# Reshaping a minibinder against an archaeal YhbY family protein

Our target was a YhbY family RNA-binding protein from Archaea, possibly just one domain of it.

Target sequence: MPKKPAPAPLSHHQLEPALRIGKAGITEETIKKLTHILKKNKTVKVKFLASAIQDNKKQLAEQLADSTNTKIVHRVGFVVVLARKS

Starting binder: SPEERAARFAREIARAIAESPPERAVALARRFRERLRAQPIRDPVLRRLILESYDDNLEVLRRSGGGSDEARDAFLRNWRDDVDDFEDLLAQ

Predicted structure:
């Protein structure tokens, strides 16, 4: 079956975050939780708390996606929506 | 459009703070918050995202001490990035 285009970005922002990342940052526990959620769901919404931000929000979001082997479907402000690759 | 004007105002906030002494960044950002809230953004989901992003950036600025060149510059980088994202959403 052909893969559908990504959903509209705003629809992802209606969901409550499944996970919040604070001052501990991206930990192995964070990665395990996201991996588990993504076994059951195509996407996951993550919120970065202000305490997680040292310098660059975009870089942190990219690190999270790399660590979980996901792609960023949408990122606005302190919220990122990650999806499994394929 | 009203959303395009709101995005221009959001970028004007960054310019105003960049042109001011860094010790005034928190106070100026708090003052600009009410004007940002008053922007006539029609889509309520987009409006919430913009305002929540602003408040989150302001909290990062406040937590970093708020009065240094470094803290102000970090706020400006992050807020400008957010404004870029908002403009991209509008272009879709």
């Amino acid at each position: 079956m052909p893969k559908k285009p990504a959903p509209a970005p705003l629809s992802h922002h209606q969901l409550e975050p499944a996970l919040r990342i604070g001052k501990a940052g991206i930990t192995e526990e964070t990665i395990k939780k996201l991996t588990h959620i993504l076994k059951k769901n195509k996407t996951v919404k993550v919120k970065f708390l202000a305490s997680a931000i040292q310098d660059n929000k975009k870089q942190l979001a990219e690190q999270l996606a790399d660590s979980t082997n996901t792609k960023i479907v949408h990122r606005v402000g302190f919220v990122v929506v990650l999806a499994r690759k394929s | 459009s009203p959303e395009e004007r709101a995005a221009r105002f959001a970028r004007e906030i960054a310019r105003a703070i960049a042109e001011s002494p860094p010790e005034r960044a928190v106070a100026l950002a708090r003052r600009f918050r009410e004007r940002l809230r008053a922007q006539p953004i029609r889509d309520p989901v987009l409006r919430r995202l913009i305002l929540e992003s602003y408040d989150d950036n302001l909290e990062v600025l406040r937590r970093s001490g708020g009065g240094s060149d470094e803290a102000r510059d970090a706020f400006l980088r992050n807020w400008r990035d957010d404004v870029d994202d908002f403009e991209d959403l509008l272009a879709q």

Every structure and every change in binding you will meet here was computed, not measured.

## 1. Positions 56 and 92

We began with aspartate 56 to phenylalanine, in the binder's third helix, and glutamine 92 to valine, at its tail. This variant showed poorer predicted binding. Neither it nor the starting binder could be placed reliably on the target, so contacts offered no explanation. The starting sequence remained our working design.

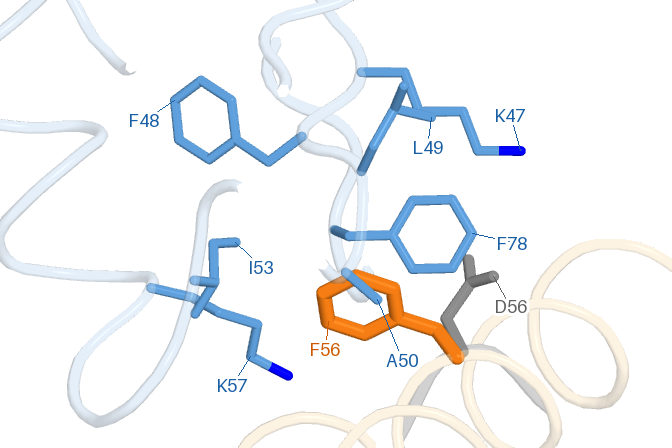
Aspartate 56 to phenylalanine near target Lys47 and Phe78, with the old side chain gray, the new one orange and target residues blue. Only one of the repeated predictions is pictured each time, with dashes for its possible hydrogen bonds; the text follows the consensus of the predictions, so the two can differ.

## 2. Positions 74 and 85

Carrying alanine 74 to isoleucine and aspartate 85 to phenylalanine, both in helix 4, the binder was predicted to bind far more strongly. Now we had a credible complex. Ile74 lay against the target's loop residue Asp55, and Phe85 against its strand residues His74 and Val76. Larger nonpolar side chains plausibly buried more surface, though we could not divide the credit. This became the working design.

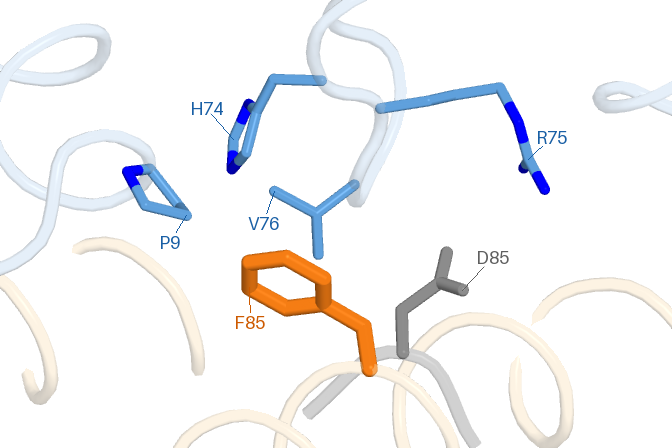
Aspartate 85 to phenylalanine beside target His74, Arg75 and Val76.

## 3. Positions 74 and 86

With isoleucine 74 to valine and phenylalanine 86 to histidine, the binder's modelled hold was far weaker. These helix 4 residues had rested on target Asp55 and Val76, respectively, and now no dependable arrangement emerged. Valine is shorter and histidine more polar, so either could have loosened the packing. We kept neither.

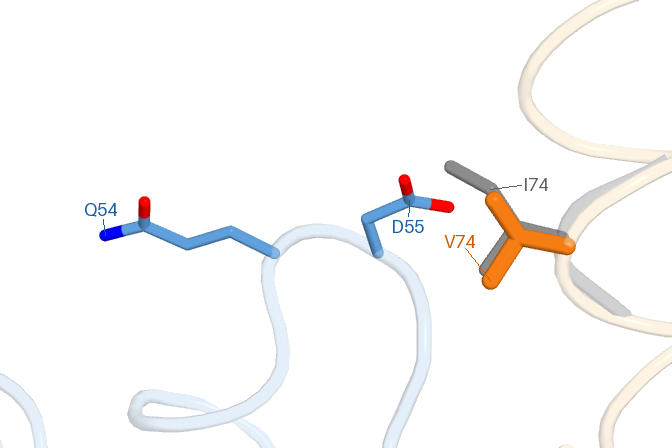
Isoleucine 74 to valine near target Gln54 and Asp55, laid onto the earlier pose.

## 4. Positions 56 and 74

For predicted binding, aspartate 56 to alanine together with isoleucine 74 to valine was highly detrimental. Binder Asp56 had formed a salt bridge with target Lys47 and leaned on Phe78. Alanine cannot supply that charge, and the binder's position became uncertain. But notice that Val74 was here again, so we could not blame alanine alone. Both were dropped.

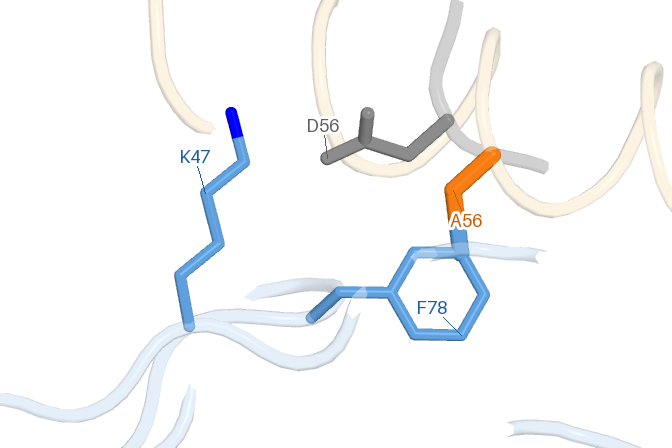
Aspartate 56 to alanine beside target Lys47 and Phe78.

## 5. Positions 49 and 78

When leucine 49 to serine and asparagine 78 to glutamate were made, expected binding was much poorer. Leu49, in helix 3, had nestled against target Leu10 and His13. Asn78, in helix 4, had hydrogen-bonded to the backbone of target Asp55 and Lys57. Serine offers little nonpolar surface, and glutamate's side chain cannot donate hydrogen bonds as an amide does. Either might explain why no convincing complex formed, and the working design stood.

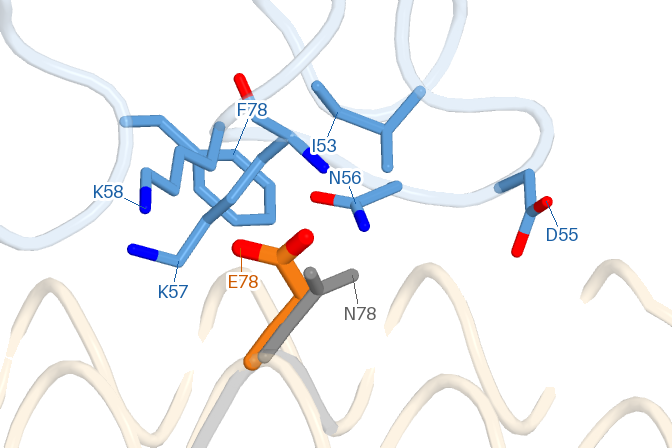
Asparagine 78 to glutamate near target Asp55 and Lys57, laid onto the earlier pose.

## 6. Positions 81 and 85

According to the model, aspartate 81 to tyrosine with phenylalanine 85 to tyrosine greatly diminished binding. Yet this helix 4 pair made plenty of contact. Tyr81 touched target Lys57, Lys58 and Arg75, hydrogen-bonding to the arginine, while Tyr85 hydrogen-bonded to His74. What had gone? Asp81's salt bridges to target Lys57 and Arg75, along with binder Asn57's packing on target Phe78. Perhaps neutral rings could not replace charge pairing at this basic patch. We retained neither tyrosine.

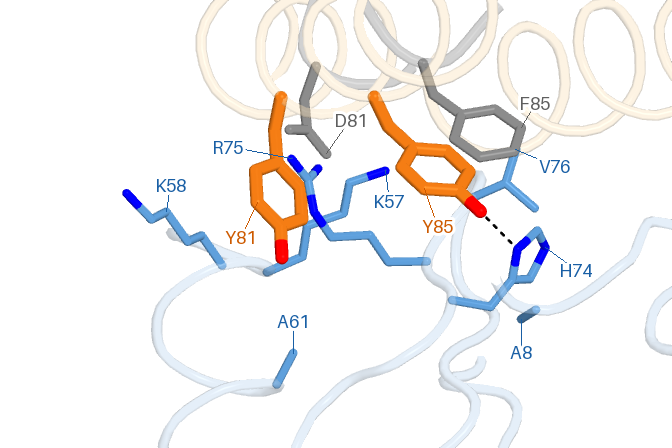
Aspartate 81 to tyrosine and phenylalanine 85 to tyrosine near target Lys57, His74, Arg75 and Val76.

## 7. Positions 49 and 82

The variant with leucine 49 to isoleucine and aspartate 82 to tryptophan showed far poorer predicted binding. Asp82, in helix 4, had paired with target Lys57 and hydrogen-bonded to the backbone of Gly77. Tryptophan brought bulk without charge, while isoleucine's different branching may have fitted target Leu10 and His13 less well. The model could not settle on a placement, and we discarded both.

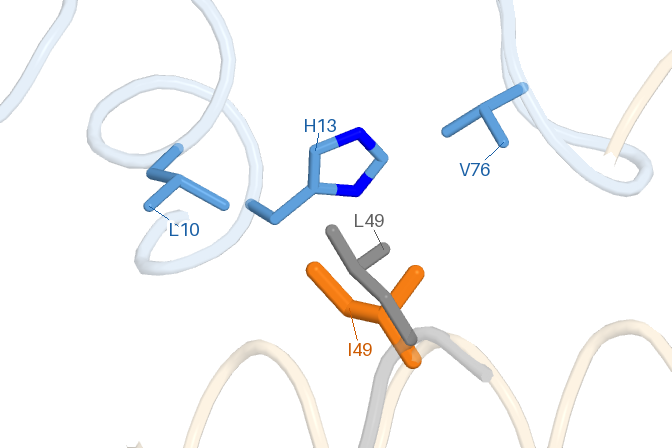
Leucine 49 to isoleucine near target Leu10, His13 and Val76, laid onto the earlier pose.

## 8. Positions 60 and 82

Carrying valine 60 to leucine and aspartate 82 to asparagine, the binder was predicted to be much weaker than the working design. Val60, in helix 3, had sat among target Ala50, Ile53 and Phe78, where leucine might be too large. Asparagine preserved aspartate's shape but removed the charge facing target Lys57. With no trustworthy complex, we could not separate these possibilities. Neither mutation stayed.

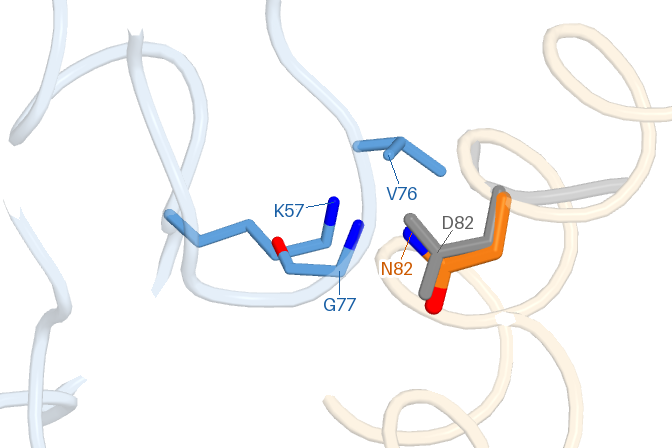
Aspartate 82 to asparagine near target Lys57 and Gly77, laid onto the earlier pose.

## 9. Position 53

In the serine 53 to alanine variant, the binder's computed hold was stronger. This helix 3 position only grazed target Gly77, before and after. Elsewhere, binder Asp56 gained a hydrogen bond to the backbone of target Phe78, while Ile74 lost touch with target Asp55. Alanine favors helices and has no hydroxyl to satisfy, so it may have helped the helix seat itself. We carried it forward.

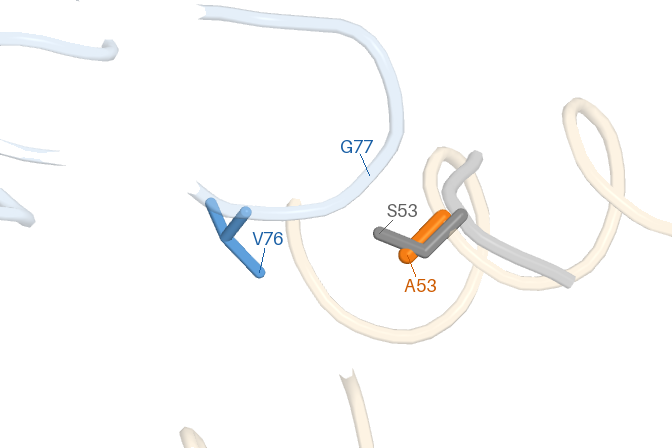
Serine 53 to alanine beside target Val76 and Gly77.

## 10. Positions 48 and 89

For modelled binding, arginine 48 to glutamine with leucine 89 to valine was beneficial. Arg48, in helix 3, had brushed target His13 and Gln14, and Leu89, in helix 4, had rested on target Leu10. Neither replacement made a lasting contact. Binder Ile74 regained target Asp55, while Phe86 left target Val76. These contacts did not really explain the gain, although shedding positive charge might suit a lysine-rich target. Both mutations joined the working design.

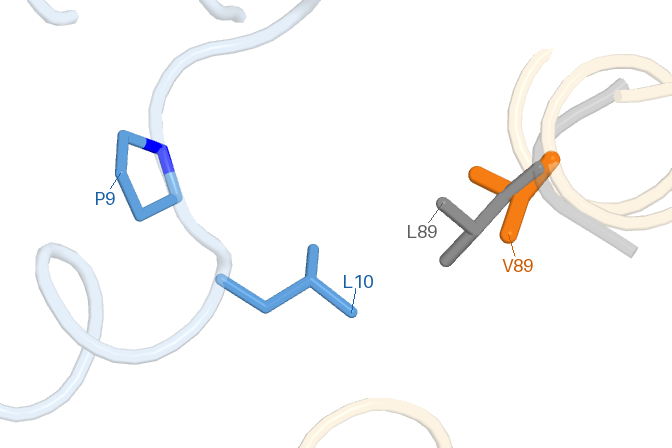
Leucine 89 to valine near target Pro9 and Leu10.

## 11. Positions 53 and 74

Once alanine 53 to glutamine and isoleucine 74 to histidine were made, binding was expected to be far poorer. Ala53 had just reached target Val76 and Gly77, so glutamine may have lacked room. Histidine, meanwhile, replaced the nonpolar side chain against target Asp55. The docking became unreliable, and we left both behind.

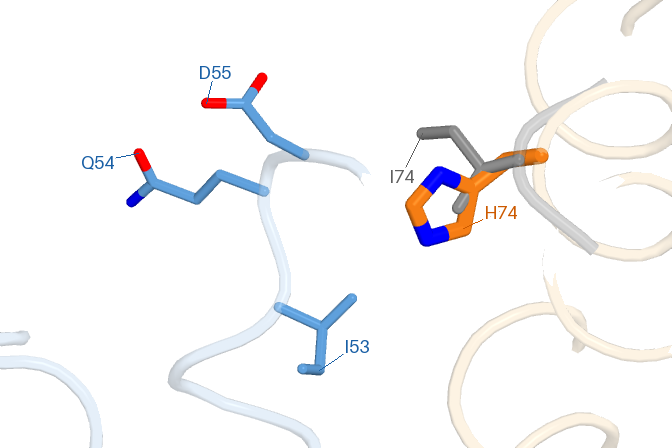
Isoleucine 74 to histidine near target Ile53, Gln54 and Asp55.

## 12. Positions 48 and 78

From what the model said, glutamine 48 to methionine with asparagine 78 to lysine sharply reduced binding. Gln48 had no persistent partner, whereas Asn78 had engaged the target's backbone. Lysine would put a long, positive side chain beside target Lys57, making it the likelier culprit, though this was not isolated. No clear binding mode survived, and the working design was unchanged.

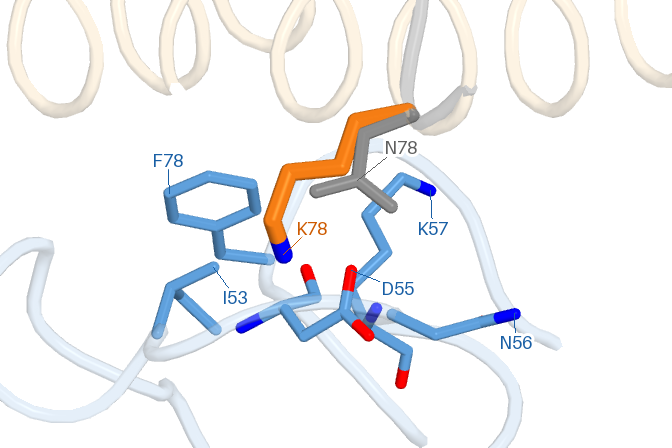
Asparagine 78 to lysine near target Asp55 and Lys57, laid onto the earlier pose.

## 13. Positions 81 and 82

The variant with aspartate 81 to glutamate and aspartate 82 to serine showed much poorer computed binding. Both aspartates had formed salt bridges with target Lys57, and Asp81 with Arg75 too. Glutamate kept the charge at a longer reach, while serine surrendered it. The complex became ill-defined, suggesting that the amount or placement of charge mattered. We kept the aspartates.

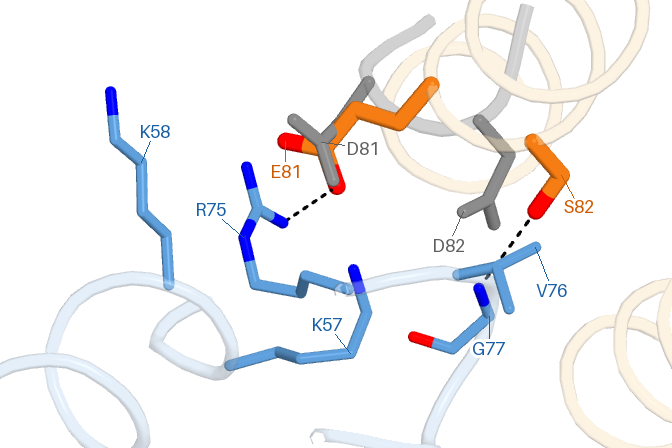
Aspartate 81 to glutamate and aspartate 82 to serine near target Lys57, Arg75 and Gly77.

## 14. Positions 45 and 49

Carrying valine 45 to proline and leucine 49 to phenylalanine, both in helix 3, the binder was predicted to be far weaker. Pro45 lost valine's light touch on target Leu10. Leu49 had by now been packing on target His13 and Val76, but phenylalanine kept only Val76. Binder Asp81 also lost its salt bridge to target Lys57, and Phe85 its contact with target His74. The ring or the proline may have shifted the binder, and neither was adopted.

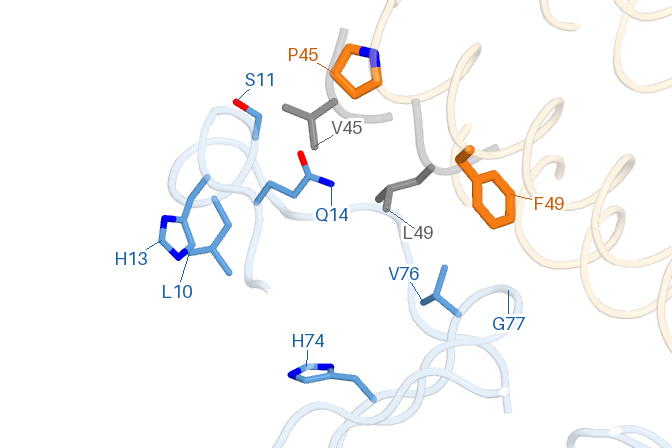
Valine 45 to proline and leucine 49 to phenylalanine near target Leu10, His13 and Val76.

## 15. Position 49

In the leucine 49 to tryptophan variant, the binder's predicted hold was far weaker. Where leucine had fitted against target His13 and Val76, we no longer had a believable complex. This mutation came alone, so the result belonged to tryptophan, which was probably too bulky. Leucine stayed.

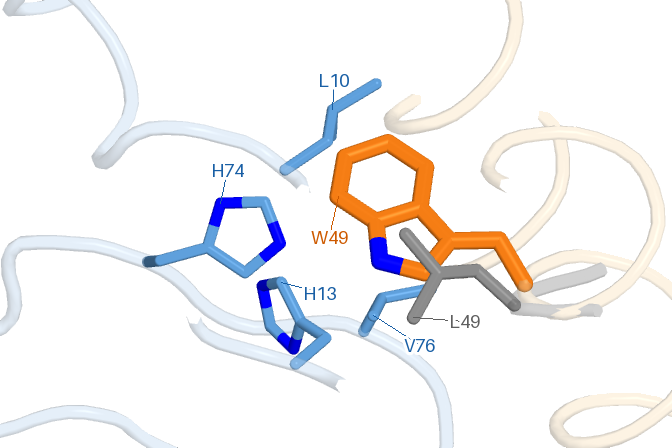
Leucine 49 to tryptophan near target His13 and Val76, laid onto the earlier pose.

## 16. Position 78

For computed binding, asparagine 78 to tyrosine was strongly detrimental. The ring packed on target Ile53, Lys57 and Phe78, but asparagine's backbone hydrogen bonds disappeared. Binder Leu46 gained target Leu10, while Val60 left target Ala50 and Ile53, and binder Asn57 left target Phe78. As with glutamate and lysine, a larger residue apparently could not stand in for the compact amide. We kept asparagine.

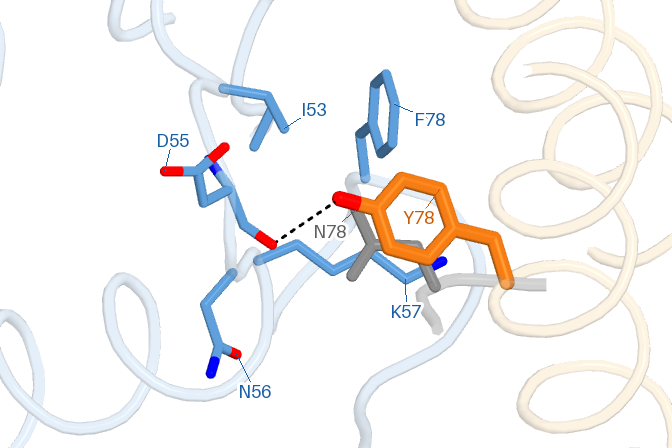
Asparagine 78 to tyrosine among target Ile53, Asp55, Lys57 and Phe78.

## What the predictions favored

The best design was variant 10, with a confidently modelled interface and far better predicted binding than the start. Its new residues were Gln48, Ala53, Ile74, Phe85 and Val89.

Final binder: SPEERAARFAREIARAIAESPPERAVALARRFRERLRAQPIRDPVLRQLILEAYDDNLEVLRRSGGGSDEARDIFLRNWRDDVDFFEDVLAQ

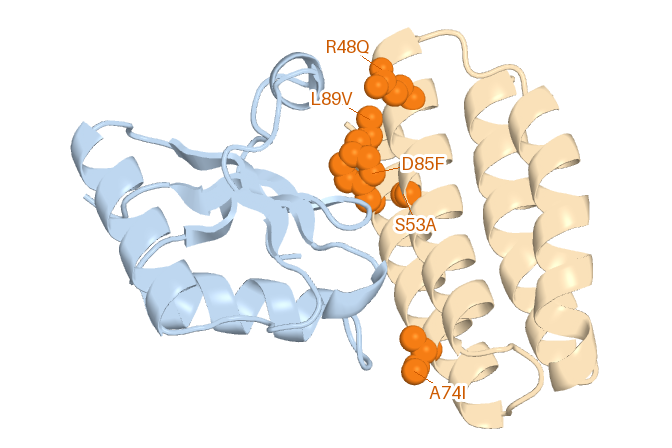
The final complex, with the target pale blue, the binder pale orange and side chains changed from the start as orange spheres.

So what did this target want? The predictions favored well-fitted nonpolar side chains: binder Leu49 against target His13 and Val76, Val60 among Ala50, Ile53 and Phe78, Ile74 beside Asp55, and Phe85 over His74 and Val76. They also favored a small alanine at binder position 53.

On the polar side, they favored short acids facing the target's bases: binder Asp56 at Lys47, Asp81 at Lys57 and Arg75, and Asp82 at Lys57. Binder Asn78 supplied hydrogen bonds to the target's backbone, and Arg77, never varied, paired with target Asp55.

The clearest things to avoid were tryptophan at binder position 49 and tyrosine at 78, each tested alone. Removing those acidic charges or replacing Ile74 also looked unfavorable, though only in paired mutations. Throughout, the predictions favored preserving fit, charge pairing and backbone hydrogen bonds over simply adding contact.